The surface that this minibinder covers belongs to a polymerase nucleotidyl transferase domain-containing protein from Actinomycetes. Helices and strands meet there to form a patch of hydrophobic side chains and accessible backbone, bordered by charged residues.

The target, possibly a single domain of the protein: MPSVVSLDHEAISRVAERHGVAELSLFGSAAAGTSHHNSDVDSLVDFLPDRPDPLEDFCALRDDLSRILERDVDLVVKRAIRNPYFRDSALAQAEVVYVADV

The starting binder, 63 residues long: SRRKLIARYRNIGINAFAMEGLSEEGFERLIEKGRRLAGKDEEAFRAFLETFEEERREWRAAQ

Predicted complex (target, then binder):
């Protein structure tokens, strides 16, 4: 029987806030709650502006999410998706799991 | 696996480039950070650099 990845929203919120995330989403099988044990998690992130070291934020967030979710995480910054058709498709499939208070 | 590790470095490079913007200082920061992340792993470092190499070359030619 396949297992559903359990989301620890408080842990996710803490690491997202720590790293200056504006919005974090999951998509693919993980967002649908049907992920397999072996599946990598696909995550879409947007960072707040003016981060002093955004690459450090990216790498640390990926590592923190992997630890929380107990899976490898395939993290993508939203603006790295240059084709707007593919970006809109990914966003349409995505489940938002964190949004910063602005 | 080795293929998964190299793909991870390509992913890091693509996302880092999207965040840094186009400037000589930005490319220098990317190269320094990629070297630090890859350490002695030359294949991983190359995979990282290759994600924005063409854009750097074109940008420099336009200066």
């Amino acid at each position: 029987m396949p297992s559903v990845v359990s989301l620890d929203h408080e842990a996710i919120s803490r690491v997202a806030e720590r790293h200056g995330v504006a919005e974090l989403s999951l998509f693919g099988s993980a967002a649908a709650g049907t992920s397999h044990h072996n599946s990598d998690v696909d995550s879409l992130v947007d960072f707040l502006p003016d981060r002093p070291d955004p690459l450090e934020d990216f790498c640390a967030l990926r590592d923190d999410l992997s630890r929380i979710l107990e899976r490898d995480v395939d993290l993508v910054v939203k603006r790295a998706i240059r084709n707007p058709y593919f970006r809109d498709s990914a966003l349409a499939q995505a489940e938002v799991v964190y949004v910063a208070d602005v | 696996s080795r293929r998964k590790l190299i793909a991870r470095y390509r992913n890091i490079g693509i996302n880092a480039f999207a965040m840094e913007g186009l400037s000589e200082e930005g490319f220098e920061r990317l190269i320094e950070k990629g070297r630090r992340l890859a350490g002695k792993d030359e294949e991983a470092f190359r995979a990282f650099l290759e994600t924005f190499e063409e854009e750097r070359r074109e940008w420099r030619a336009a200066q």

The first of the binder's three helices runs along the target strand bearing Leu75, Val76 and Val77 and across the target helix bearing Pro54, Leu55, Phe58 and Cys59. From the second and third helices, binder Lys33 and Glu55 form salt bridges with target Asp53 and Arg82, respectively. All structures and effects on binding described here are inferred by computation, not observed in experiments.

Each candidate carries one mutation and is compared with the baseline, the best design up to that point. A mutation is carried forward only if it improves on that baseline.

## Candidate 1: N11V

Binder Asn11, in the first helix, hydrogen-bonds to the backbone of target Leu75. Replacing it with valine is predicted to be damaging. The binder can no longer be placed reliably, so no new contacts can be described. Valine's side chain cannot form hydrogen bonds and is poorly suited to helices, and either property may contribute.

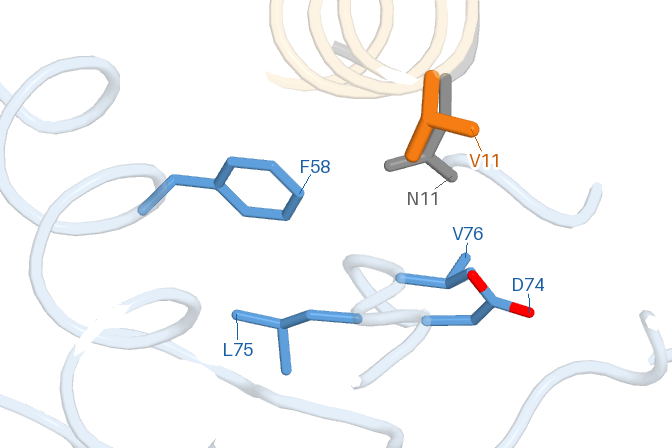
N11V, with the old side chain in gray, the new one in orange, and target Phe58, Asp74, Leu75 and Val76 in blue. Only one of the repeated predictions is pictured each time, with dashes for its possible hydrogen bonds; the description keeps to bonds found in a majority of the models.

## Candidate 2: N15S

One turn along, binder Asn15 lies against target Phe58, Val76 and Val77 and hydrogen-bonds to the Val77 backbone. Serine is predicted to be tolerated, leaving the baseline unchanged. It gives up Val76 but keeps the other contacts, including the hydrogen bond, which suggests that a small polar group suffices. Nearby, binder Asn11 and Ile14 pick up Val76, Asn11 loses its bond to target Leu75, and binder Arg8 replaces Lys4 as the partner of target Asp72.

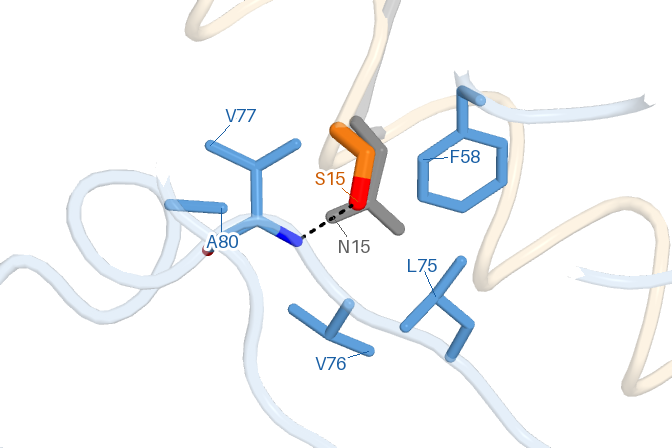
N15S beside target Phe58, Val76 and Val77.

## Candidate 3: N15M

Methionine now replaces the same asparagine, next to target Phe58 and the Val77 backbone. The modelled interaction gets weaker, and the binding geometry becomes uncertain. Together with the serine result, this points to a site that prefers a compact hydrogen-bonding side chain to a long nonpolar one.

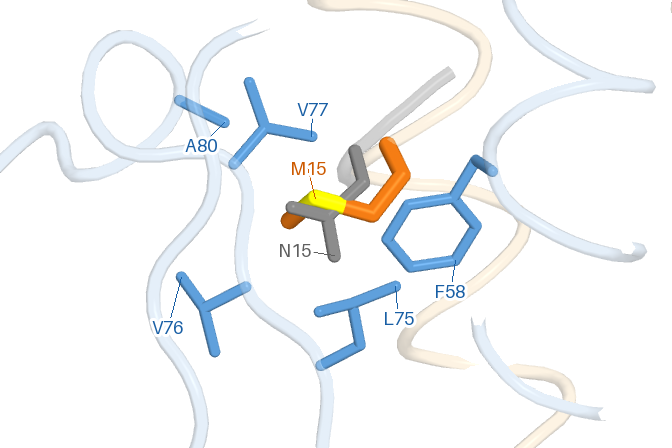
N15M beside target Phe58, Val76 and Val77.

## Candidate 4: G13A

Binder Gly13 sits within the first helix and has no lasting contact with the target. The alanine candidate outperforms the starting design in silico and becomes the baseline. Alanine makes no steady contact either, although binder Met19 gains a backbone hydrogen bond to target Arg79 and binder Lys4 loses its packing against target Asp72. Alanine favors helices much more than glycine does, so it probably steadies the helix that supplies most of the interface.

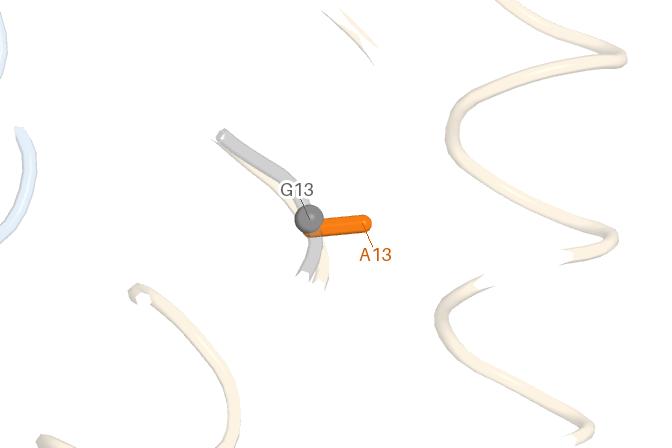
G13A, with no target residue near enough to be shown.

## Candidate 5: E20I

At the end of the first helix, binder Glu20 rests against target Pro54. With isoleucine in its place, the design underperforms in silico. The proline contact survives, but binder Ala16 and Met19 lose target Leu55, which meets binder Leu30 instead. Binder Lys33 switches from target Asp53 to Glu56, and binder Asn11 gains a hydrogen bond to target Asp74. These additions apparently fail to repay the first helix's lost packing.

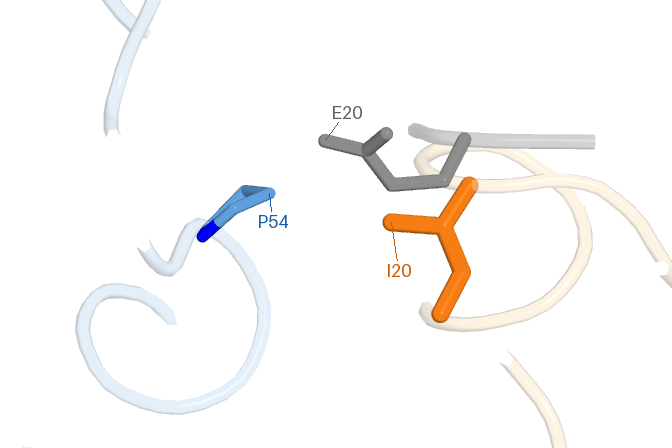
E20I next to target Pro54.

## Candidate 6: A16W

The methyl group of binder Ala16 sits against target Leu55. Exchanging alanine for tryptophan is predicted to be severely damaging, and no dependable arrangement of the complex emerges. The helix probably approaches the target too closely here to admit an indole ring, however hydrophobic the surroundings.

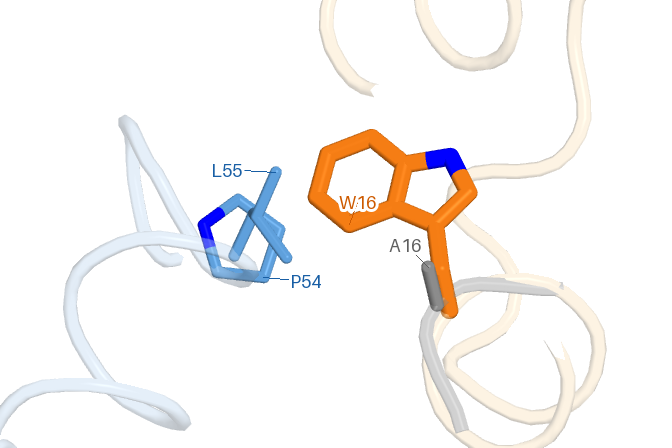
A16W with target Asp53, Pro54 and Leu55.

## Candidate 7: A44L

Binder Ala44 lies in the third helix, without a stable target contact. Leucine here makes the modelled interaction weaker. It also stays clear of the target, and the interface contacts offer no explanation; the larger side chain may disturb the binder's own fold.

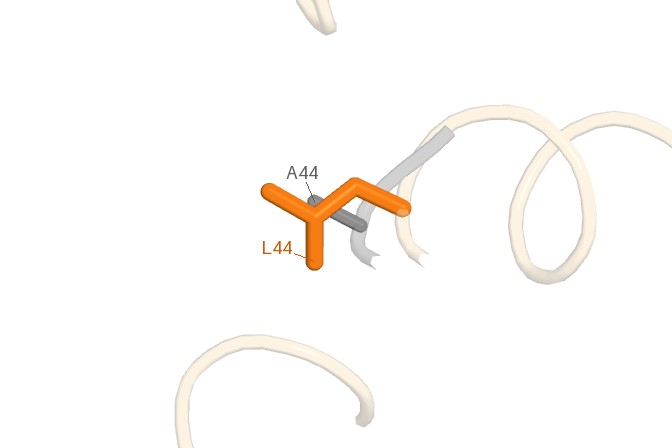
A44L, with no target residue close enough to appear.

## Candidate 8: I14T

Binder Ile14, in the first helix, only grazes target Ala80. The threonine candidate underperforms the baseline in silico. Its contact with Ala80 is just as marginal, but the backbone hydrogen bond between binder Met19 and target Arg79 disappears. Threonine's lower helix propensity may subtly alter how the end of the helix sits.

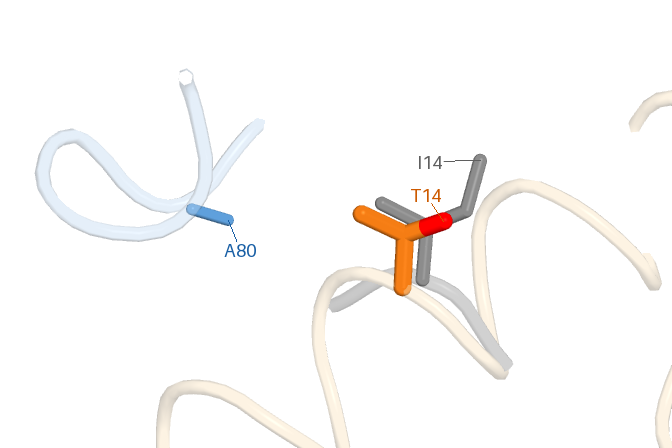
I14T near target Ala80.

## Candidate 9: L30F

From the second helix, binder Leu30 just reaches target Leu55. With phenylalanine substituted, the modelled interaction gets much weaker, and the binder has no well-defined position on the target. A rigid aromatic ring may crowd either the neighboring binder helix or the space that receives Leu55.

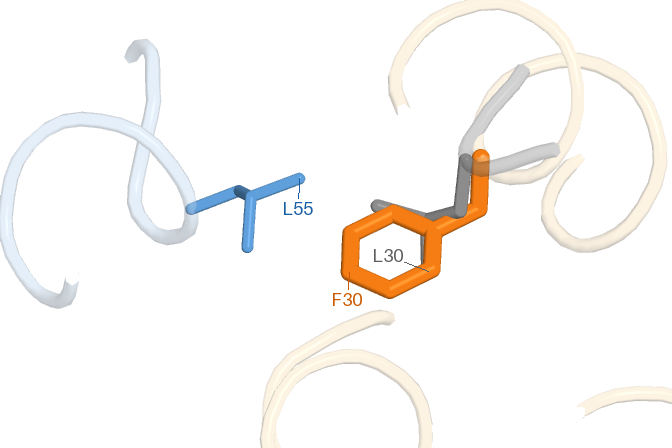
L30F near target Leu55.

## Candidate 10: F17N

Binder Phe17, in the first helix, makes only glancing contact with target Arg82. Mutation to asparagine is predicted to be highly damaging and leaves the complex poorly defined. So faint a contact hardly accounts for the loss. More plausibly, the ring supports the binder's own packing in a way that a small polar amide cannot.

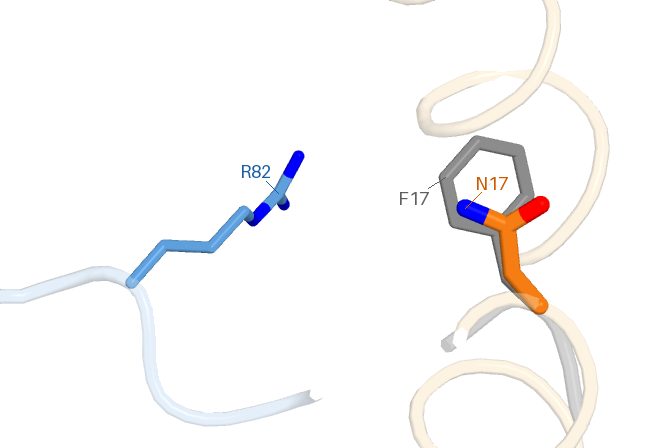
F17N near target Arg82.

## Candidate 11: A16R

Arginine takes the place of binder Ala16, which touches target Leu55 and lies near the acidic Asp53. This candidate underperforms by a wide margin in silico, with no trustworthy placement from which to read contacts. Arginine and tryptophan differ in chemistry but share bulk, so lack of room is the simplest reading of both results.

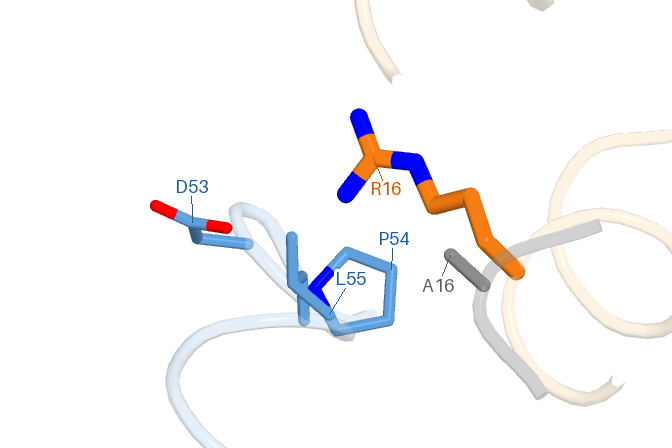
A16R with target Asp53, Pro54 and Leu55.

## Candidate 12: L22K

Binder Leu22 occupies the loop after the first helix and makes no persistent target contact. Lysine is predicted to be advantageous, and L22K joins G13A in the baseline. The lysine does not engage the target, and the unchanged contacts leave the gain unexplained. A charged side chain may simply suit the loop better if it faces solvent.

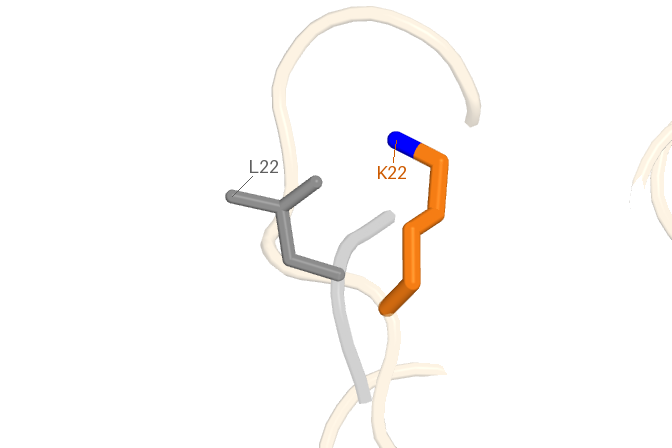
L22K, with no target residue in range.

## Candidate 13: L49K

The same substitution is made at binder Leu49, a third-helix residue outside the interface. It is predicted to be tolerated, without a clear benefit, and is not retained. Lysine adds no target contact. The effect of trading leucine for a charge thus seems to depend on the local setting.

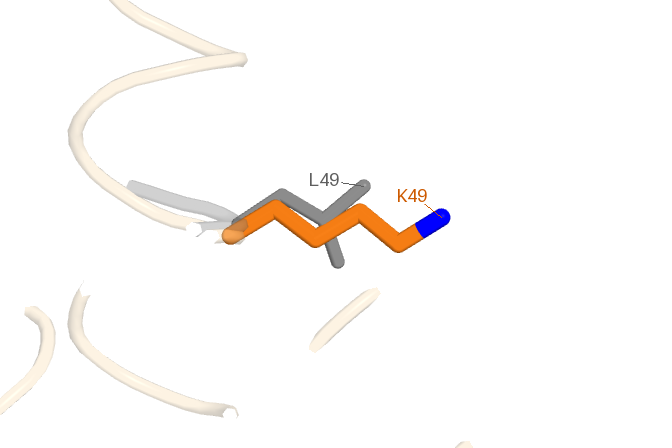
L49K, with no target residue near enough to be drawn.

## Candidate 14: K4F

Near the start of the first helix, binder Lys4 forms a salt bridge with target Asp72. Phenylalanine makes the modelled interaction far weaker, and no reliable binding mode remains. With target Asp40 also nearby, this acidic corner probably favors a flexible, positively charged side chain and has little to offer an aromatic ring.

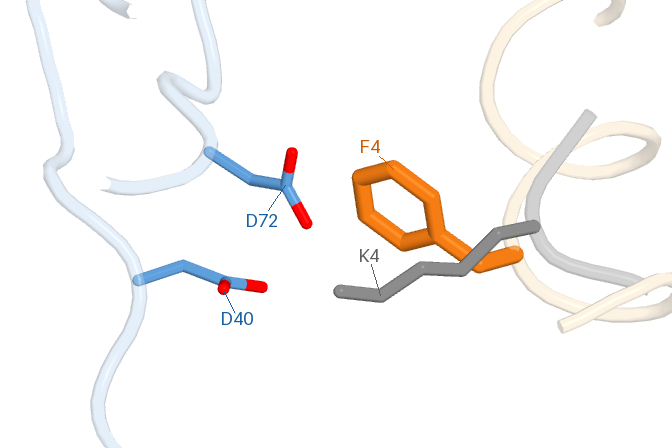
K4F with target Asp40 and Asp72.

## Candidate 15: A18D

Binder Ala18 nestles against target Arg79 and Ala80, and its backbone hydrogen-bonds to Arg79. Aspartate at this position is predicted to be strongly damaging. It does form a salt bridge with Arg79, but both the packing and the backbone bond are lost. An ion pair, which must compete with water, is apparently a poor exchange for that close fit.

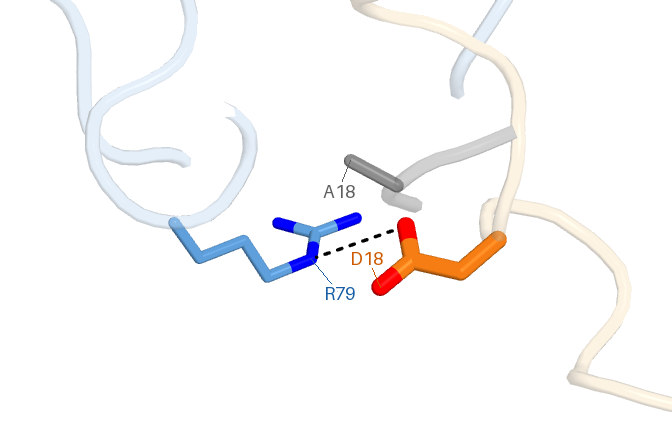
A18D beside target Arg79, with the old binder superimposed on the new pose.

## Candidate 16: F52L

Binder Phe52 belongs to the third helix and has no sustained contact with the target. With leucine there, the modelled interaction gets much stronger, and F52L enters the baseline. Leucine also stays off the target, but binder Glu20 now settles against target Pro54 and hydrogen-bonds to the Leu55 backbone, despite approaching the like charge of Asp53. Binder Met19 loses its contact with Leu55. Repacking among the binder's helices may present the first helix more favorably, though the link is indirect.

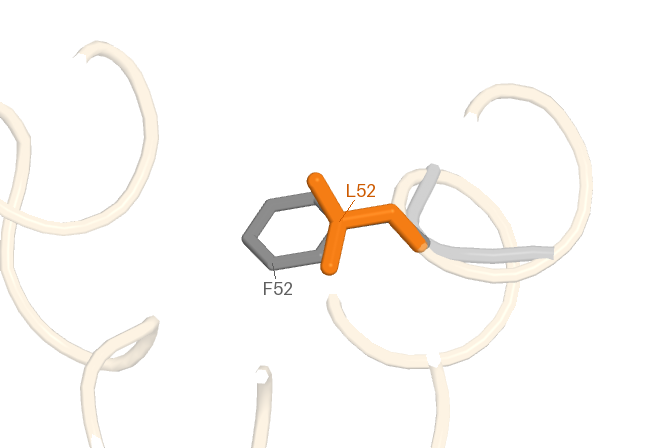
F52L, with no target residue close enough to be shown.

## Candidate 17: L30Y

Tyrosine replaces binder Leu30, which still only brushes target Leu55. The candidate greatly underperforms in silico. The new ring makes fuller contact with Leu55, and binder Met19 regains it, but binder Ala16 loses it. Binder Glu20 moves away from target Asp53 and gives up its bond to the Leu55 backbone. As with phenylalanine, aromatic bulk here appears to interfere with the seating of the first helix.

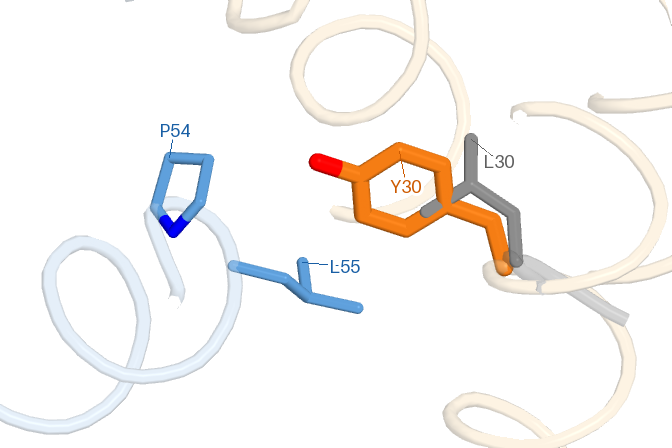
L30Y with target Pro54 and Leu55.

## Candidate 18: R8D

Binder Arg8, in the first helix, lies against target Arg62, bringing positive charges together. Reversing the charge with aspartate is predicted to be tolerated but brings no clear gain, so arginine stays. The shorter side chain scarcely reaches Arg62, and relief from repulsion may be offset by the loss of packing.

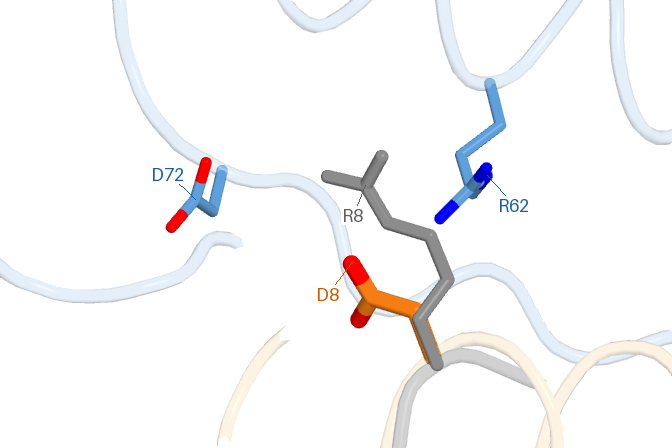
R8D with target Arg62 and Asp72.

## The resulting design and the target's preferences

The best design combines G13A, L22K and F52L. It far outperforms the starting binder in silico, and its interface is predicted with confidence.

Its sequence: SRRKLIARYRNIAINAFAMEGKSEEGFERLIEKGRRLAGKDEEAFRAFLETLEEERREWRAAQ

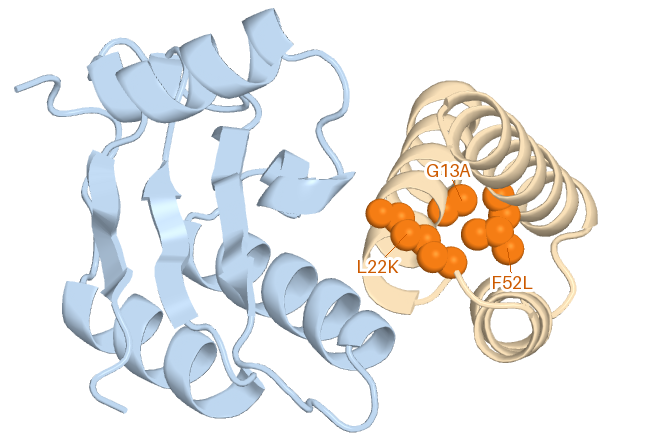
The final complex, with the target in pale blue, the binder in pale orange, and the side chains that differ from the start as orange spheres.

The predictions favor a helix seated closely on the target and hydrogen-bonded to its backbone. Binder Asn11 bonds to target Leu75, a compact polar residue at position 15 (asparagine or serine) to target Val77, and binder Glu20 to target Leu55. Nonpolar replacements fare worse at each of these positions. Hydrophobic contact comes from binder Met19, against target Phe47, Pro54, Phe58 and Val77, and from binder Ile12 and Leu37, against target Cys59, although no candidate tests these residues.

Where the fit is tight, the models prefer alanine at binder positions 16 and 18 and leucine at 30. At the rim they favor a positive charge at binder position 4, facing target Asp40 and Asp72, while position 8 accepts either charge. Untested salt bridges join binder Lys33 to target Asp53, and binder Glu55 and Glu58 to target Arg82.

The changes to avoid, by these predictions, are bulk at 16, aromatic rings at 4 or 30, aspartate at 18, and small polar replacements for binder Ile14 or Phe17. Away from the interface, the models prefer alanine at 13 and 44, lysine at 22 and leucine at 52. Every retained mutation lies in this outer group, so the predictions favor keeping the contact face intact while refining the scaffold that holds it in place.